Nanobody variants against an Escherichia coli FimD/PapC C-terminal domain

The target is a FimD/PapC C-terminal domain-containing protein from Escherichia coli, shown here as what may be a single domain: VNVGNKAIITLIQKNGEPVQFGSVVTLDSENSINSSIVADQGQVYMSGLPEEDTLIAQWGEEASQKCKTNYKLQNKTAKFSELTLQCQ

The starting binder is a nanobody, numbered sequentially along its chain: QVQLVESGGGLVQAGDSLRLSCAASGRTDSIILSGWFRQAPGKERERVASIKWSDGGTDYADSVKGRFTISRDNAKRTLYLQMNTLKPEDTAVYYCAALEPFVGAYWGQGTQVTVSS

Predicted starting complex, target first:
């Protein structure tokens, strides 16, 4: 298990609403093993992150219950990065 | 750190009930959400049921509403999933999860539930 980057990521849907509490978030490039869960206000706490990747958030099986967003971590010397991303 | 251990899975017939348990150990005072998630072969891990610790609010996947009930016993530090009226499509590995701010999700190793017709 590599120590990767840590981030607090706020996921906002196209309509302006936060991604639902309890949604599962995974990384596209690492498959579903690196996953987390969305907390209040669309916040997800992730660790082991590569510098850039695609996040996939899912709260159901339908296409309308999923969204994706790319991220690129600014850097690096902080304990963690904080980002707000639009998840489409 | 939090450790989660699931139990109670098994092979059952359609229409049967099962109760899953998840024992938590370690430092749980910062956990804000606990829940059950499942993953069938070739599918993504999906939320089945969750409890928000702040207000006790529960949420369920549409496919299990009315059949499954999530509950917790704080004294025993145990999360439960009562699964009634099981269907073959409920077959999956079921994972217990807990969410800690600034850390992320803790996952158990999973327990297999298999529902035959």
């Amino acid at each position: 298990v590599n120590v990767g980057n840590k981030a607090i990521i706020t996921l906002i849907q196209k309509n302006g609403e936060p991604v639902q509490f309890g949604s599962v978030v995974t990384l596209d490039s690492e498959n579903s093993i690196n996953s987390s869960i969305v907390a209040d206000q669309g916040q997800v706490y992730m660790s082991g992150l590569p510098e850039e990747d695609t996040l996939i958030a899912q709260w159901g099986e339908e296409a309308s219950q999923k969204c994706k967003t790319n991220y690129k971590l600014q850097n690096k010397t902080a304990k963690f990065s904080e980002l707000t991303l639009q998840c489409q | 750190q939090v450790q989660l251990v699931e139990s109670g899975g098994g092979l059952v017939q359609a229409g049967d009930s099962l109760r899953l348990s998840c024992a938590a150990s370690g430092r749980t005072d910062s956990i804000i959400l606990s829940g059950w998630f499942r993953q069938a072969p070739g599918k993504e891990r999906e939320r089945v049921a969750s409890i928000k610790w702040s207000d006790g609010g529960t949420d369920y996947a549409d496919s299990v509403k009315g059949r499954f009930t999530i509950s917790r016993d704080n004294a025993k530090r145990t999360l439960y999933l009562q699964m009634n009226t099981l269907k073959p499509e409920d077959t999956a590995v079921y994972y217990c999860a807990a969410l800690e701010p600034f850390v992320g999700a803790y996952w158990g190793q999973g327990t297999q539930v298999t529902v035959s017709s």

However plausible they look, all the structures and binding effects described here are computed predictions, not measurements.

1. What does the replacement A97T do at the base of the binder's CDR3? Predicted affinity decreases, so the starting design remains the parent. A97 only grazes target I37, and with threonine the variant cannot be placed reliably on the target. A larger, branched side chain may not fit here.

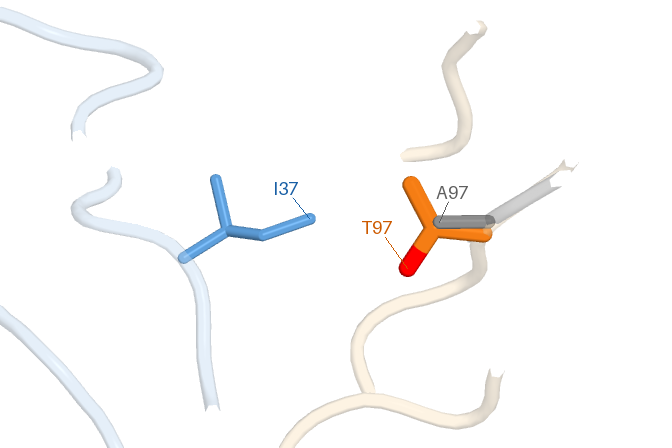
A97T beside target I37, with the old side chain gray, the new one orange and the target's residues blue. Here and below, any dashes link polar atoms that lie close in one sampled model; the text follows the consensus of the predictions, so the two can differ.

2. How does L33M in CDR1 fare? Predicted affinity is essentially unchanged, and leucine stays. L33 rests against target F21, while the flexible methionine reaches both F21 and I37. Either hydrophobic residue seems to suit this spot, and the added contact brings no clear gain.

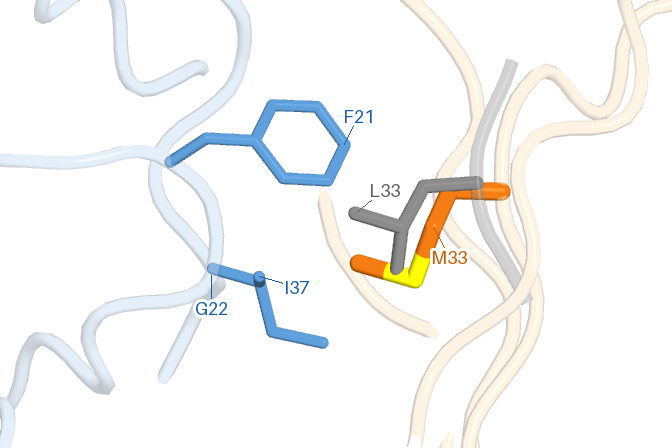
L33M with target F21, G22 and I37.

3. What follows from K52Y in CDR2? The variant is disfavored by the calculation. Binder K52 lies along target F21 and forms a salt bridge with target D40, whereas the tyrosine variant has no dependable binding mode. Tyrosine could in principle cover an aromatic ring, but it has no positive charge to offer the aspartate.

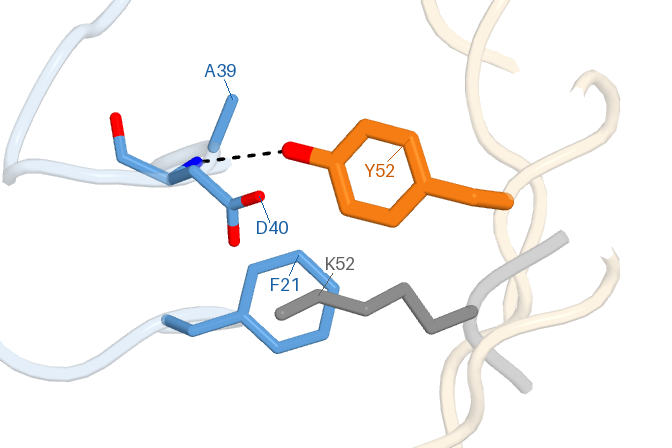
K52Y with target F21, A39 and D40.

4. What happens when L33I, L99E and A105R are combined? Predicted affinity decreases sharply, and the modelled complex becomes uncertain. In the parent, L33 meets target F21, L99 covers I37 and A39, and A105 sits against S36 and I37. Bringing charges onto this largely nonpolar patch is probably costly, although no single replacement can be blamed.

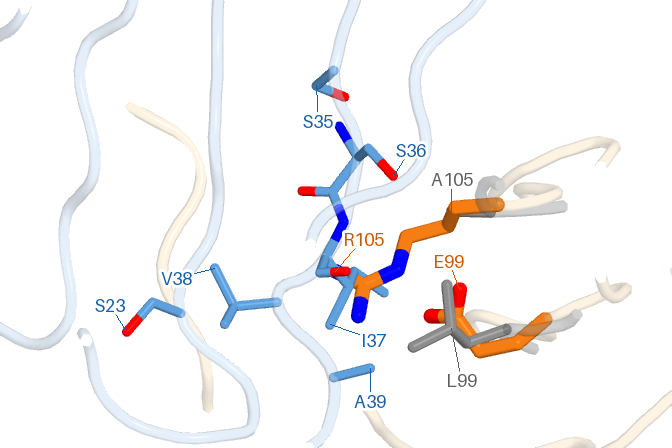
L99E and A105R, laid onto the parent's pose, near target S36, I37 and A39.

5. How does the calculation treat K52R? It is favored, and this variant becomes the parent. Like lysine, arginine lies against target F21 and pairs with target D40. Its flat guanidinium group may suit the ring and the carboxylate better, but the contacts alone do not explain the gain.

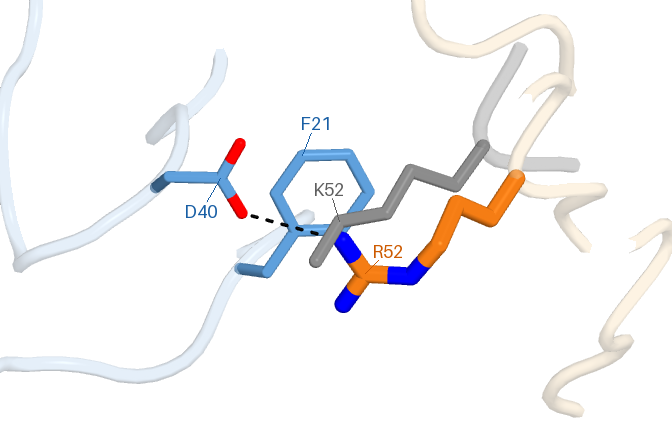
K52R with target F21 and D40.

6. What comes of G104N in CDR3? Predicted affinity decreases. Glycine only brushes target S36 and Y45, while asparagine hydrogen-bonds to target S36 and S47. Backbone hydrogen bonds also appear from binder R45 to target Q58 and from binder A105 to target S36. However, binder P101 and F102 both lose their hold on target Y45, which apparently outweighs the new polar contacts.

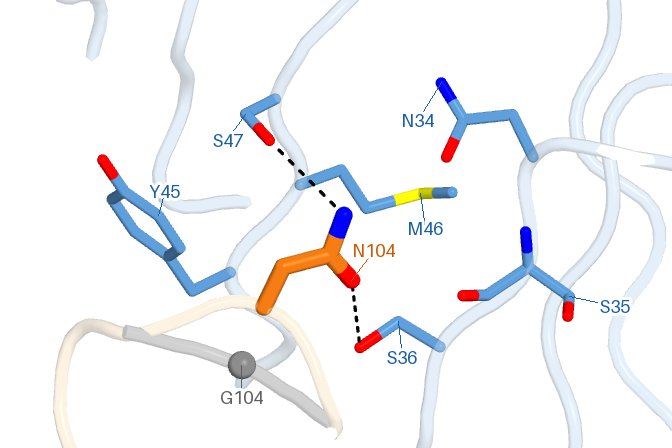
G104N near target S36, Y45 and S47.

7. What is the joint effect of I32L, W53D and V103F? The calculation disfavors the combination. Binder position 32 loses target F21, position 53 still has no lasting contact, and F103 merely skims target Y45, M46 and S47. Binder S50 gains contact with F21, and R52 and S54 add contacts with target D40, but binder L33 leaves F21 and W107 leaves target S35. The interface is rearranged, with no one replacement identifiable as the cause.

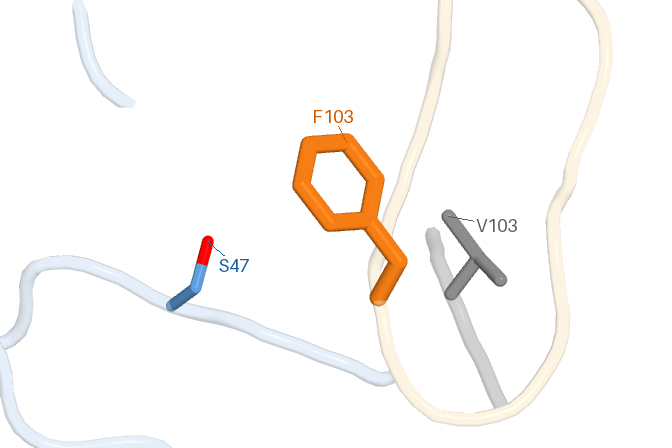
V103F beside target S47.

8. How do L33P, L99E and V103I fare together? There is a large decrease in predicted affinity, with no trustworthy arrangement of the complex. The variant gives up the leucines that meet target F21, I37 and A39, along with a valine at the edge of target Y45. Proline may distort CDR1, and glutamate is a poor match for nonpolar neighbors, but these effects cannot be separated.

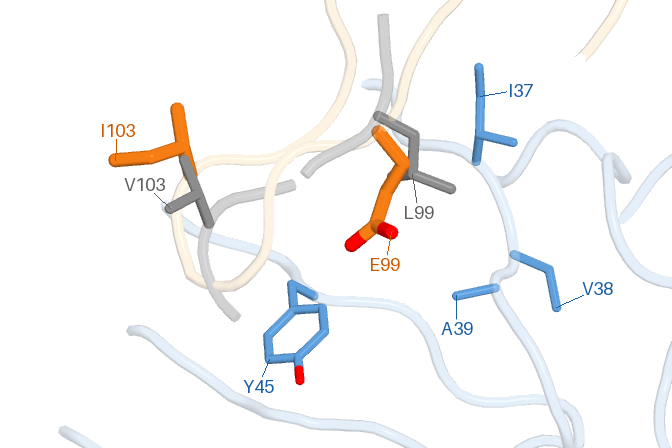
L99E and V103I with target I37, V38, A39 and Y45.

9. What does W53S do in CDR2? Predicted affinity increases, and the replacement is carried forward alongside R52. Neither tryptophan nor serine keeps a steady contact with the target, yet binder I32 now meets target A39 and binder R47 hydrogen-bonds to target Q20. The benefit looks indirect, perhaps because removing a bulky ring lets the neighboring loops settle.

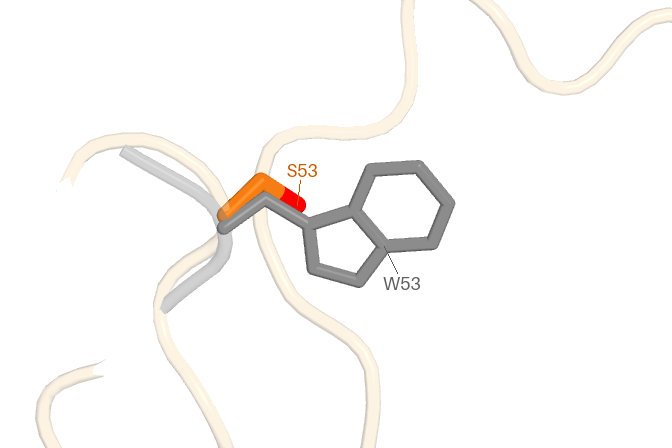
W53S, with no target residue close enough to be drawn.

10. What about L99I, which exchanges one isomer for another in CDR3? It is strongly disfavored by the calculation. Leucine spans target I37 and A39, but isoleucine holds only I37. Binder I32 also loses A39, and binder R47 loses its hydrogen bond to the backbone of target F21. Branching nearer the backbone seems to change the fit enough to disturb other parts of the interface.

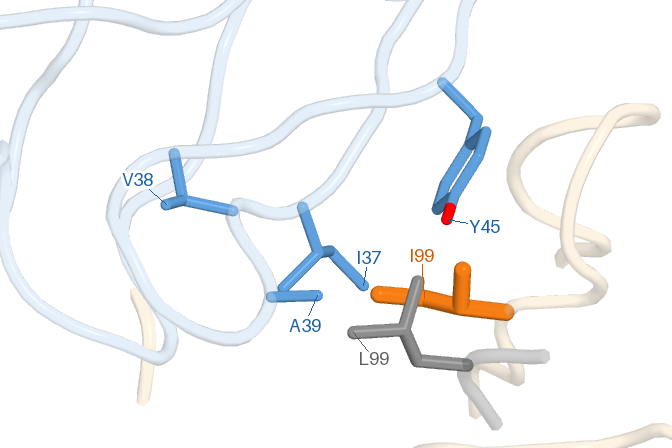
L99I with target I37, V38, A39 and Y45.

11. What results from changing CDR3 with P101F, F102R and A105P? Predicted affinity increases, and all three pass into the new parent. F101 touches target Y45 more lightly than proline does. R102 keeps the phenylalanine's contacts with target I8 and Y45 and adds a backbone hydrogen bond to Y45. P105 meets target S36 as well as I37, where the parent's alanine meets only I37. The new bond and a stiffer loop could both help, but the gain belongs to the set.

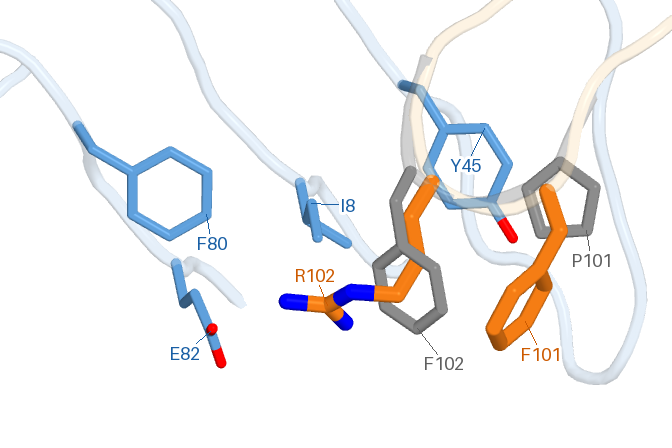
F102R and P101F with target I8, Y45, F80 and E82.

12. Where does R52M lead? Predicted affinity decreases greatly. Methionine still lies against target F21 but cannot form the salt bridge to D40. The contact of binder I32 with target A39 and the backbone bond from binder R102 to target Y45 also disappear. A long nonpolar chain appears to supply only part of what this position needs.

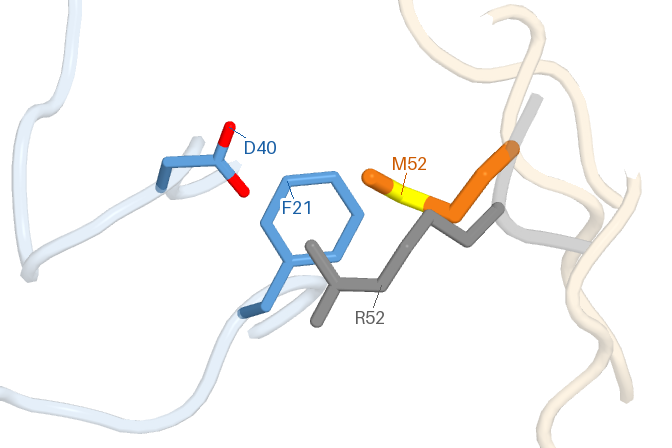
R52M with target F21 and D40.

13. How is L99M received? The calculation disfavors it by a wide margin. Methionine keeps leucine's contacts with target I37 and A39 and adds V38, but binder I32 leaves A39 and binder R102 loses its backbone bond to target Y45. As with isoleucine, shape seems to matter more than hydrophobicity alone, and the longer chain may displace its neighbors.

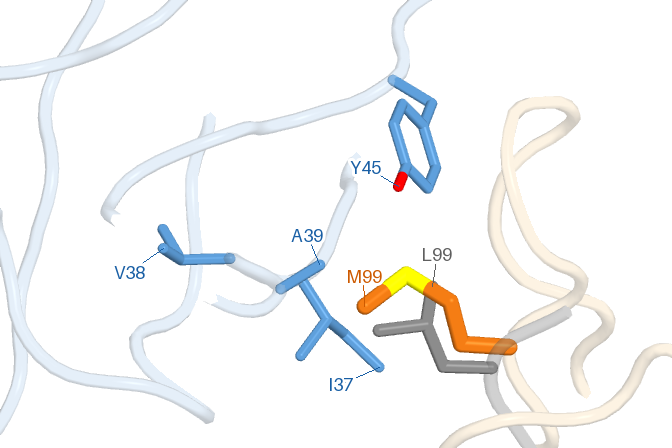
L99M with target I37, V38, A39 and Y45.

14. What is the effect of R52N? Predicted affinity decreases steeply, and no reliable pose emerges. Asparagine is polar but short and neutral, so it probably can neither cover target F21 nor replace arginine's salt bridge to D40. Together with tyrosine and methionine, it points to a need for positive charge here.

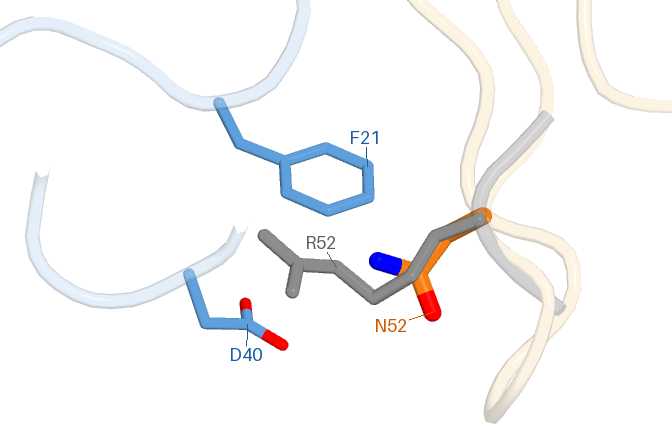
R52N, laid onto the parent's pose, with target F21 and D40.

15. What do L33V, E100I and R102W do as a group? They are heavily disfavored by the calculation, which cannot settle the variant on the target. In the parent, L33 touches target F21 and I37, E100 grazes Y45, and R102 engages I8 and Y45. Valine may be too short and tryptophan too bulky, but their individual effects are unknown.

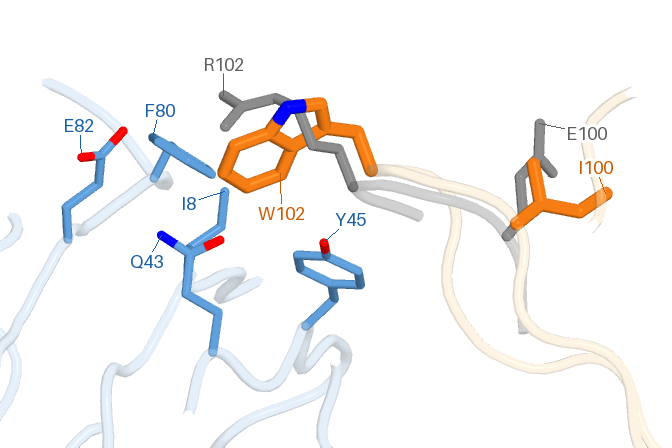
R102W and E100I, laid onto the parent's pose, near target I8, Q43 and Y45.

16. How does a variant with R52Y, D59Y and F101L compare? Its predicted affinity decreases markedly, and its placement is uncertain. Binder D59 and F101 have only marginal contacts in the parent, with target Q20 and Y45 respectively, whereas R52 holds F21 and D40. Losing the salt bridge is a likely contributor, since tyrosine at 52 is also disfavored alone, though the other replacements may add to the cost.

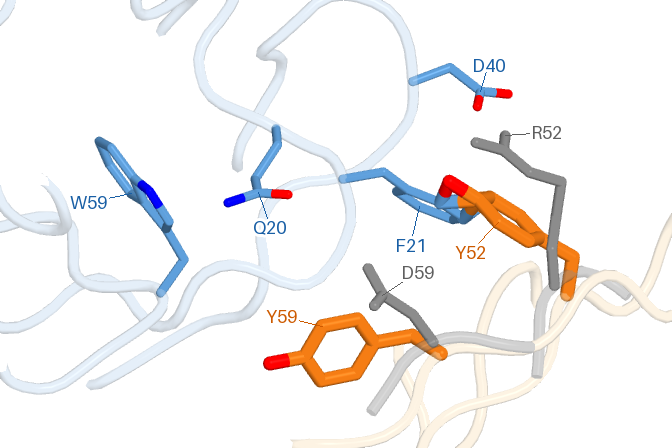
R52Y and D59Y with target Q20, F21, D40 and W59.

17. What does G104L bring to CDR3? It brings a large decrease in predicted affinity. Leucine presses against target Y45, which glycine hardly reaches, but binder R102 loses both its packing and its backbone bond there, and binder I32 loses target A39. Like asparagine, leucine costs position 102 its contact with Y45, suggesting that the loop needs glycine's small size or backbone freedom.

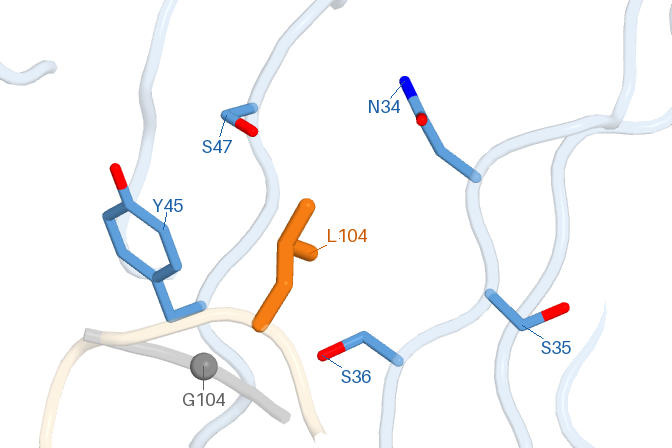
G104L near target S36, Y45 and S47.

18. What happens with P105V? The variant is disfavored by the calculation. Valine meets target S36 and I37 just as proline does, while binder L99 gains contact with target Y45 and binder W107 hydrogen-bonds to target S35. These contacts do not account for the outcome, though proline may help by holding the loop in shape.

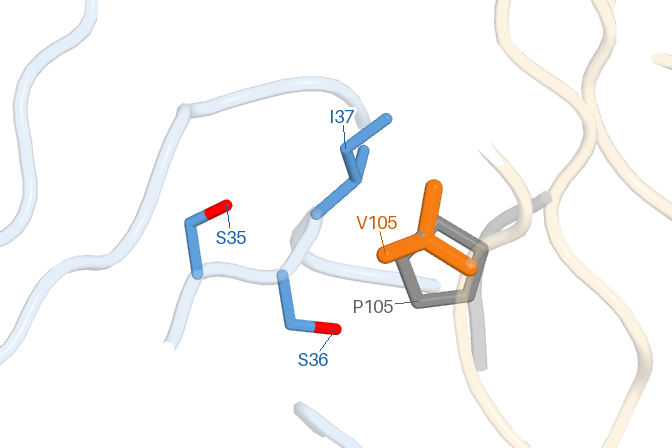
P105V with target S35, S36 and I37.

19. And what does R102V do? Predicted affinity decreases substantially. Valine still touches target Y45 but loses I8 and the backbone hydrogen bond. Binder F101 picks up target I8, A39 and Q43, which suggests a shifted loop and does not make up the loss. Phenylalanine and arginine both bridge I8 and Y45, and valine is probably too short to do so.

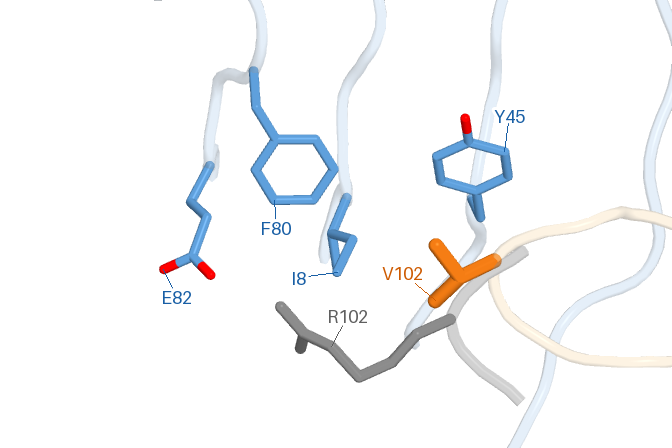
R102V with target I8, Y45, F80 and E82.

The best design overall is variant 11, which carries K52R, W53S, P101F, F102R and A105P. It has a confidently modelled interface and a predicted affinity far above that of the starting design. Its sequence is: QVQLVESGGGLVQAGDSLRLSCAASGRTDSIILSGWFRQAPGKERERVASIRSSDGGTDYADSVKGRFTISRDNAKRTLYLQMNTLKPEDTAVYYCAALEFRVGPYWGQGTQVTVSS

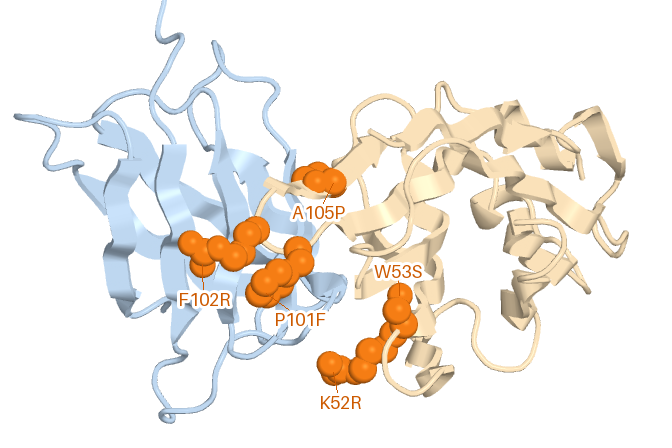
The whole final complex, with the target pale blue, the binder pale orange and the side chains that differ from the start as orange spheres.

Against this target, the predictions favor close nonpolar packing around I37 and A39, flanked by a charge pair at D40 and a hold on Y45. Binder L99 covers I37 and A39 and is preferred to even its close relatives. Around it, binder I32 meets A39, leucine or methionine at 33 meets F21 and I37, and the framework's F37 and W107 also rest on I37. Binder R47 hydrogen-bonds to the backbone of target F21. Position 52 needs a long, positively charged side chain, preferably arginine, to lie along F21 and pair with D40, and its neighbor at 53 does better as serine than as tryptophan.

In CDR3, the predictions favor a side chain at 102 long enough to span target I8 and Y45, glycine at 104, and proline over valine at 105. They disfavor a neutral residue at 52, threonine at 97, and combinations that put glutamate at 99. Above all, they suggest avoiding replacements that gain a local contact while loosening the binder's hold on target A39 or Y45.